Edits to a minibinder against ApaG

The target was the Co2+/Mg2+ efflux protein ApaG from Bdellovibrionota.

Target sequence: MLVDTPYIATTKGIQVKVAPVYDEERSLPDQNLFIFMYAVEFINNSQLQVQLISRHWIIRNGRNEESIVTGAGVVGEQPILEPDMTYHYSSQCPLDTPSGSMRGHFEFQYQNGQKFKVEIPPFFLRLQDTLGNLSGLYNPIN

Starting minibinder: QLSEKQKIKLKNFLEQFSFLIEFLKNLLKRIERGEISFEEFVKNVIFMAKQLAKYLESDDGDAPFV

None of these binders was made or assayed; all structures and binding effects are predictions.

Candidate 1. The edits p.Leu27Asn + p.Arg30Glu + p.Phe47Met were predicted to weaken binding, and no reliable complex emerged. In the parent sequence, Leu27 lay against target Asp96, Arg30 formed a salt bridge with it, and Phe47 covered target Arg26, Leu33 and Ile35. Charge repulsion at Asp96 or loss of the aromatic ring may have been responsible.

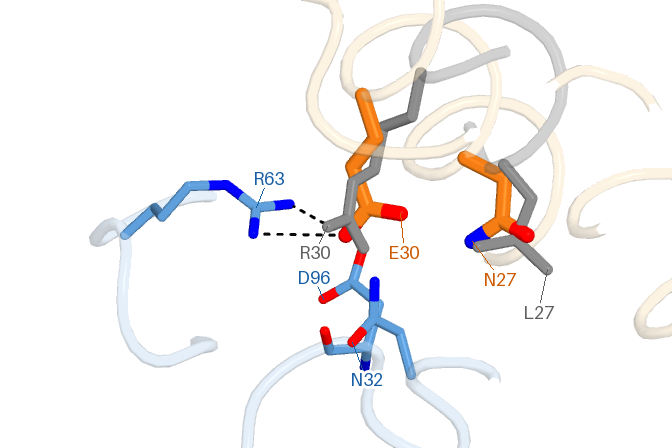
Edits p.Arg30Glu + p.Leu27Asn, with old side chains gray, new ones orange, and target Asn32, Arg63 and Asp96 blue. Dashes in these pictures mark polar contacts in a single prediction; the description keeps to bonds found in a majority of the models.

Candidate 2. With p.Asn44Phe + p.Met48Phe + p.Pro64Ala, predicted affinity hardly moved, and the parent sequence was kept. Both new rings reached target Leu33, but binder positions 44 and 64 gave up hydrogen bonds to target Gln31 and Gln92, respectively. Gains and losses may have cancelled.

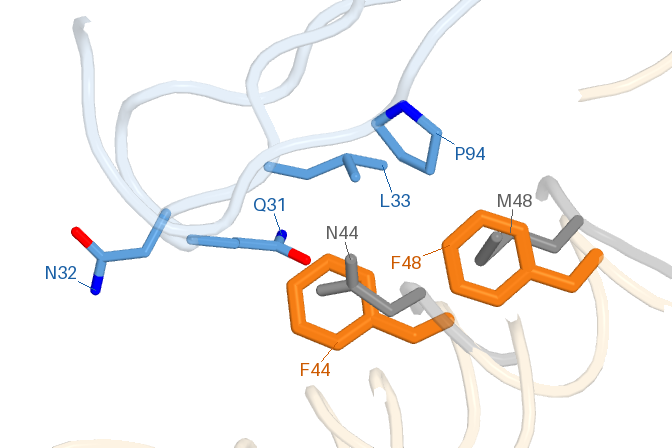
Edits p.Asn44Phe + p.Met48Phe with target Gln31, Asn32, Leu33 and Pro94.

Candidate 3. The calculation disfavored p.Gln16Glu + p.Glu40Asn + p.Phe47Leu and could not place the binder with confidence. Binder Glu40 had hydrogen-bonded to target Asn32, while binder Gln16 had only grazed target Arg55. Replacement of binder Phe47, shared with candidate 1, suggested that its broad ring mattered, without proving it.

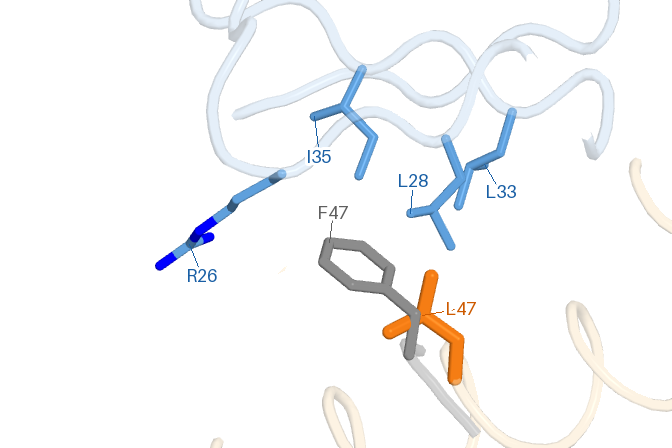
Edit p.Phe47Leu with target Arg26, Leu28, Leu33 and Ile35.

Candidate 4. Predicted binding was essentially unchanged by p.Ile8Val + p.Phe19Tyr + p.Glu40Ile, which were not retained. Binder Tyr19 rested on target Val69 and Pro94 as phenylalanine had, and binder Val8 met target Gly76. Binder Ile40 stayed against target Gln31 but lacked the hydrogen bond to Asn32, which therefore seemed dispensable.

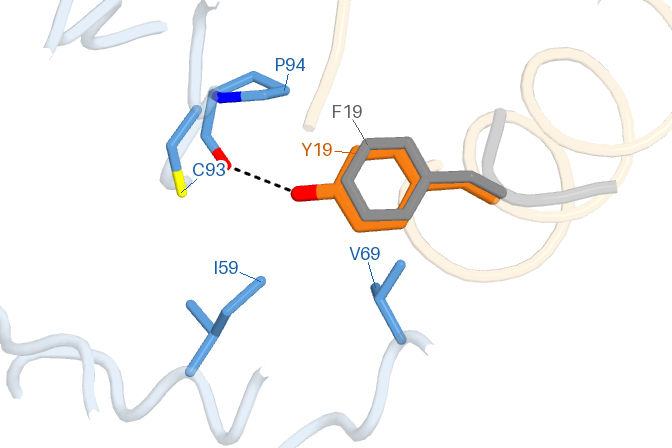
Edit p.Phe19Tyr with target Ile59, Val69, Cys93 and Pro94.

Candidate 5. A binder carrying p.Leu27Arg + p.Gln51Tyr + p.Ala63Phe was predicted to bind more weakly. Binder Leu27 had touched target Asp96, and binder Gln51 and Ala63 had skirted the target strand bearing Ser91 and Gln92. The larger replacements may have crowded these sites, but there was no dependable structure to show it.

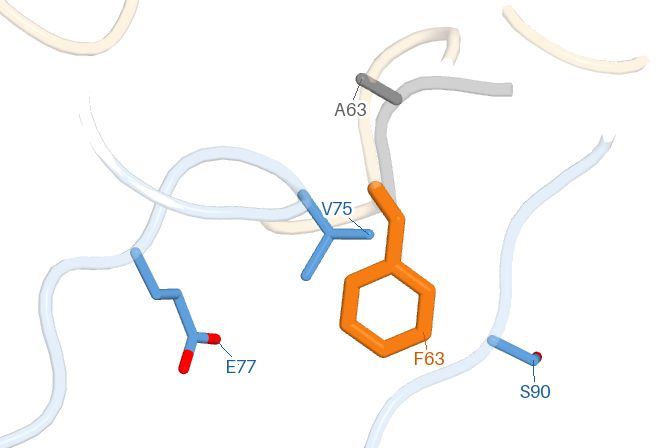
Edit p.Ala63Phe, overlaid on the parent's pose, with target Val75, Glu77 and Ser90.

Candidate 6. With p.Glu40Gln + p.Asn44Val + p.Pro64Ala, predicted affinity rose sharply, and this became the parent sequence. Binder Gln40 hydrogen-bonded to the backbone of target Asp30, and binder Val44 gave target Leu33 a nonpolar partner. The backbone of binder Ala64 bonded to target Ser91 and Gln92, while that of binder Ala63 also reached Gln92. Removing proline plausibly eased pairing of the binder's tail with this strand, although the same edit had brought no net gain in candidate 2.

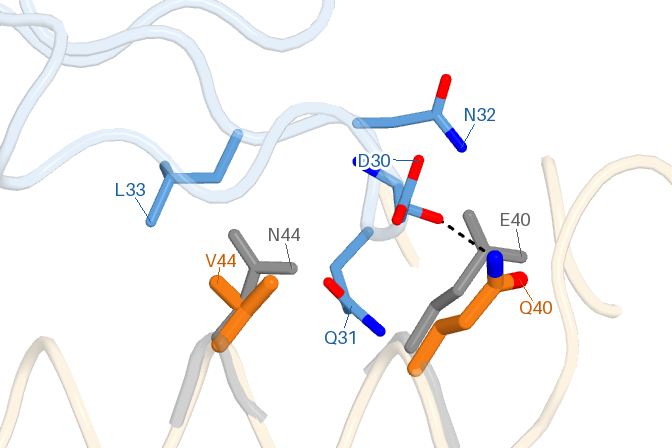
Edits p.Glu40Gln + p.Asn44Val with target Asp30, Gln31, Asn32 and Leu33.

Candidate 7. The combination p.Phe19Trp + p.Lys43Phe + p.Phe65Ala was strongly disfavored by the calculation and yielded no trustworthy complex. Binder Phe19 and Phe65 had both leaned on target Pro94, and binder Lys43 on target Gln31. Enlarging one ring while deleting the other may have spoiled the fit around that proline.

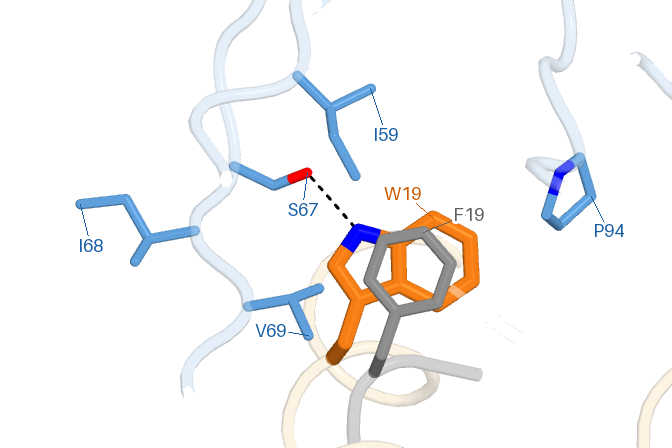
Edit p.Phe19Trp with target Ile59, Ser67, Ile68, Val69 and Pro94.

Candidate 8. After p.Ile8Asn + p.Phe19Val + p.Phe65Tyr, the binder was predicted to bind about as tightly as before, and the parent sequence stood. Binder Asn8 largely withdrew from the target, and binder Val19 held only target Val69, but binder Tyr65 still covered target Pro94. New packing elsewhere, including binder Met48 on target Leu33, perhaps compensated.

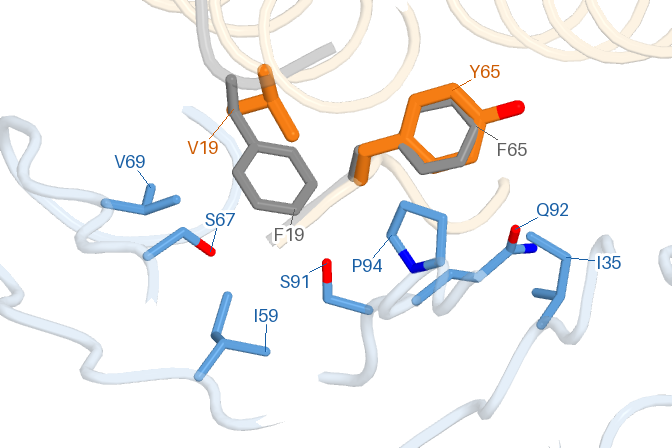
Edits p.Phe65Tyr + p.Phe19Val with target Ile59, Val69, Gln92, Pro94 and their neighbors.

Candidate 9. Together, p.Asn26Lys + p.Tyr55Phe + p.Ala63Gly were predicted to strengthen binding, and all were carried forward. Binder Phe55 settled on target Val75, a nonpolar pairing that tyrosine had scarcely made. Binder Gly63 kept the backbone bond to target Gln92, and binder Lys26 brushed target Glu65 and Asp96, possibly adding electrostatic attraction. A salt bridge also appeared between binder Lys5 and target Glu77. No single edit could be credited.

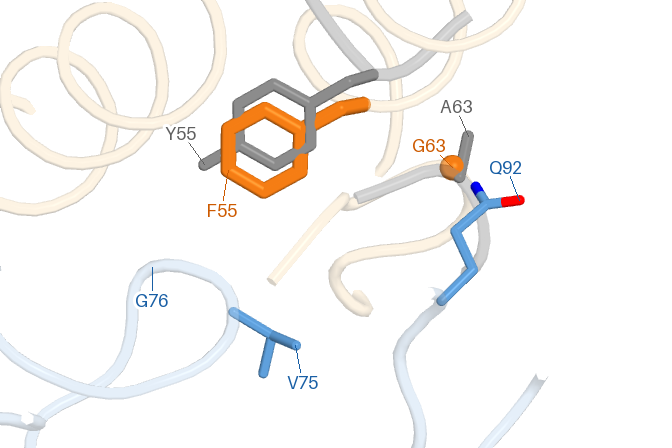
Edits p.Tyr55Phe + p.Ala63Gly with target Val75, Gly76 and Gln92.

Candidate 10. With p.Ile36Tyr + p.Phe65Gln + p.Val66Trp, predicted affinity fell steeply. Binder Val66 had nestled against target Ile59, Val69 and Cys93, its backbone bonded to target Arg55, Trp57, Ser91 and Gln92. Tryptophan, probably too bulky, lost these contacts, and the binder shifted. Binder Gln65 abandoned target Pro94, and a new bond from binder Tyr36 to target Gln31 did not make up the difference.

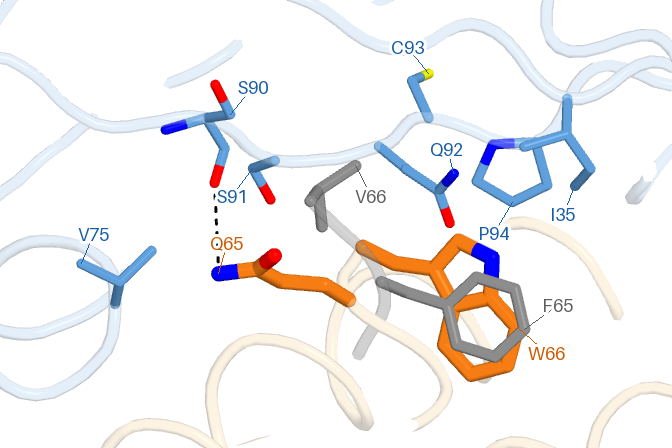
Edits p.Val66Trp + p.Phe65Gln, with the old binder overlaid on the new pose, beside target Ser90, Gln92, Cys93 and Pro94.

Candidate 11. The set p.Lys26Glu + p.Val44Ala + p.Val66Ala was predicted to weaken binding greatly, leaving the binder's placement uncertain. Trimming the valines presumably removed packing against target Leu33 and the site formed by target Ile59, Val69 and Cys93. Binder Glu26 would also have brought negative charge near target Glu65 and Asp96.

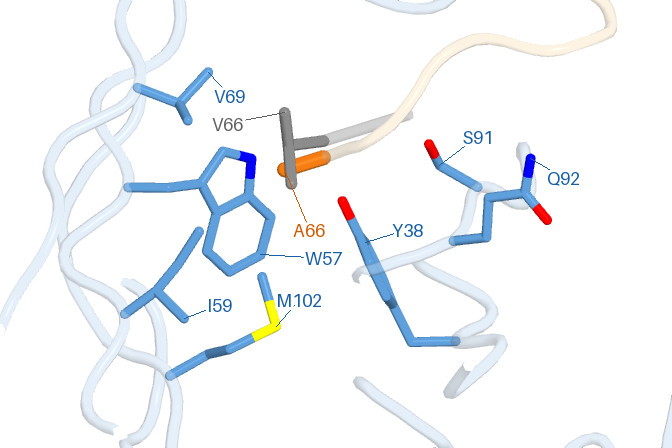
Edit p.Val66Ala with target Tyr38, Trp57, Ile59, Val69, Ser91, Gln92 and Met102.

Candidate 12. On introduction of p.Asn12Thr + p.Phe19Tyr + p.Glu22Asn, predicted affinity fell. Binder Thr12 lost asparagine's hydrogen bond to the backbone of target Ala72. This seemed the likeliest cause, since binder Tyr19 preserved its packing and had been tolerated in candidate 4, while binder position 22 made no lasting contact before or after.

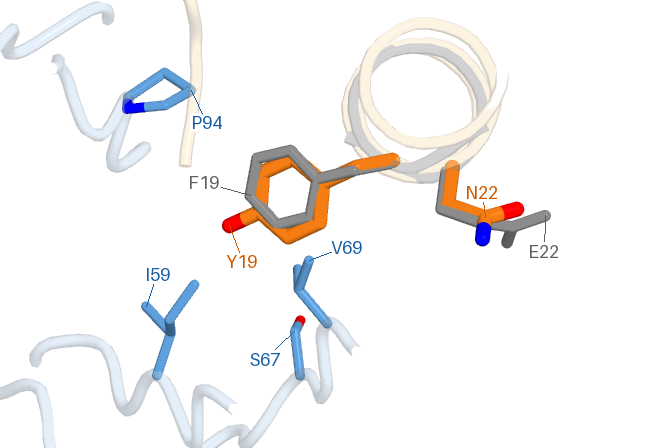
Edits p.Phe19Tyr + p.Glu22Asn with target Ile59, Ser67, Val69 and Pro94.

Candidate 13. The binder with p.Ile36Gln + p.Gln40Arg + p.Val66Tyr was predicted to bind far more weakly. Its Tyr66 kept valine's contacts and reached target Pro94, while its Phe19 lost target Ile59 and Pro94, suggesting competition for space. Binder Gln36 and Arg40 gained hydrogen bonds to the target's Asp30–Asn32 loop, so the contacts only partly explained so large a loss.

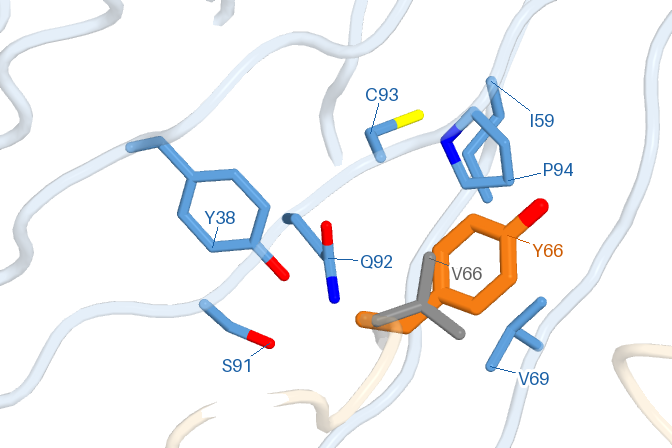
Edit p.Val66Tyr with target Tyr38, Ile59, Val69, Cys93 and Pro94.

Candidate 14. The edits p.Leu27Arg + p.Gln40Glu + p.Ala64Pro were heavily disfavored by the calculation. Binder Pro64, which lacks an amide hydrogen, lost the bond to target Ser91 and the backbone-to-backbone pairing with target Gln92. Binder Glu40 loosened from target Gln31, perhaps repelled by the adjacent Asp30, although binder Arg27 gained hydrogen bonds to that loop. Reversing these parts of candidate 6 plausibly cost their benefit.

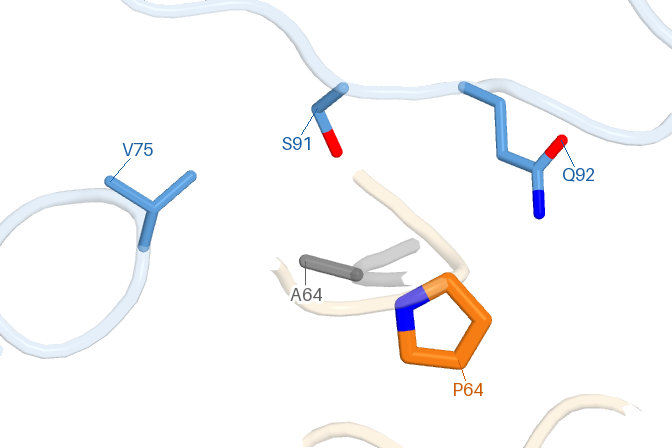
Edit p.Ala64Pro with target Val75, Ser91 and Gln92.

Candidate 15. Under p.Glu15Asp + p.Gln51His + p.Ala64Arg, predicted affinity dropped far below that of the parent sequence. Binder Asp15, apparently too short, lost glutamate's salt bridge to target Arg55. Binder His51 did not reproduce the hydrogen bonds to target Arg26 and Gln92, and binder Arg64 traded its backbone bonds for contact with target Val75. Any of these losses could have contributed.

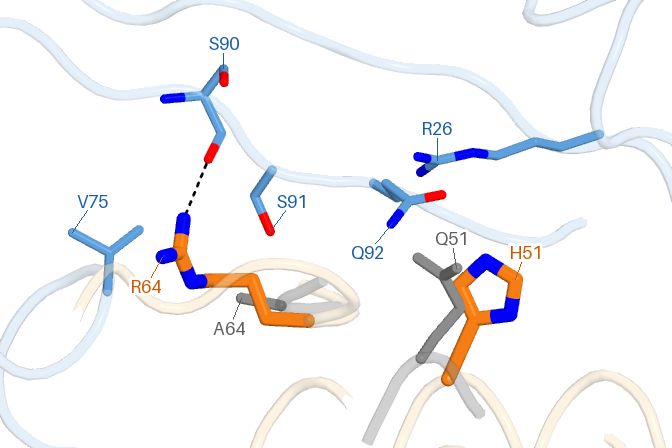
Edits p.Ala64Arg + p.Gln51His with target Arg26, Val75, Ser90, Ser91 and Gln92.

Candidate 16. Combining p.Lys5Ile + p.Gln40Arg + p.Gly61Ala was predicted to weaken binding severely. Binder Ile5 forfeited the salt bridge to target Glu77, and binder Ala61 met target Val75 as binder Phe55 left it. Binder Arg40 bonded to the backbone of target Asp30, as in candidate 13, but its own effect could not be separated from these losses.

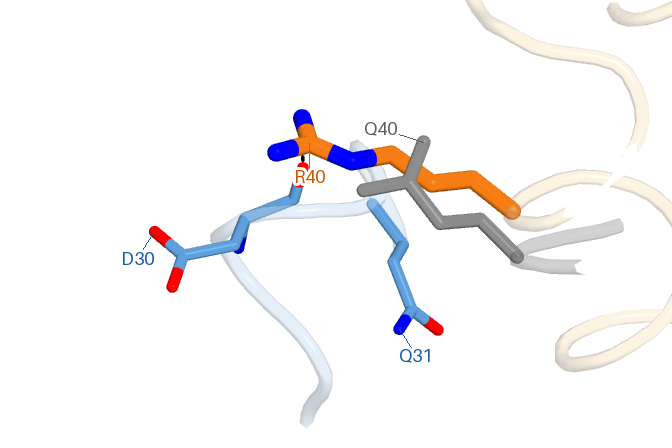
Edit p.Gln40Arg with target Asp30 and Gln31.

Candidate 9 was the best design overall and was predicted to bind far more tightly than the start. It carried p.Asn26Lys + p.Glu40Gln + p.Asn44Val + p.Tyr55Phe + p.Ala63Gly + p.Pro64Ala.

Final sequence: QLSEKQKIKLKNFLEQFSFLIEFLKKLLKRIERGEISFEQFVKVVIFMAKQLAKFLESDDGDGAFV

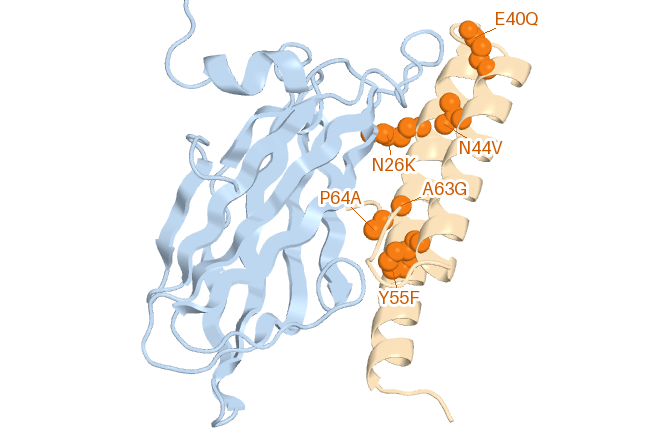
The final complex, with the target pale blue, the binder pale orange, and side chains differing from the start as orange spheres.

The predictions favored a binder tail whose backbone paired with the target strand at Ser91 and Gln92, with small residues at binder positions 63 and 64, an aromatic ring at 65 over target Pro94, and valine at 66 against target Ile59, Val69 and Cys93. Every candidate that shrank or enlarged that valine fared much worse. On the binder's helices, the preferred nonpolar contacts were Val44 and Phe47 on target Leu33, and Phe55 on target Val75. Binder Phe23, never edited, and Met48 also lay on target Pro94, while binder position 19 allowed some variation.

Around this core, the predictions favored neutral Gln40 on the binder, along with polar side chains able to reach their partners: binder Lys5 to target Glu77, binder Asn12 to the target Ala72 backbone, binder Glu15 to target Arg55, and binder Gln51 to target Arg26 and Gln92. They weighed against acidic residues facing target Asp96 and, in the binder, against loss of the ring at 47 or 65, proline or arginine at 64, and arginine at 27 or 40. Because edits always came in groups, each of these preferences remained an inference.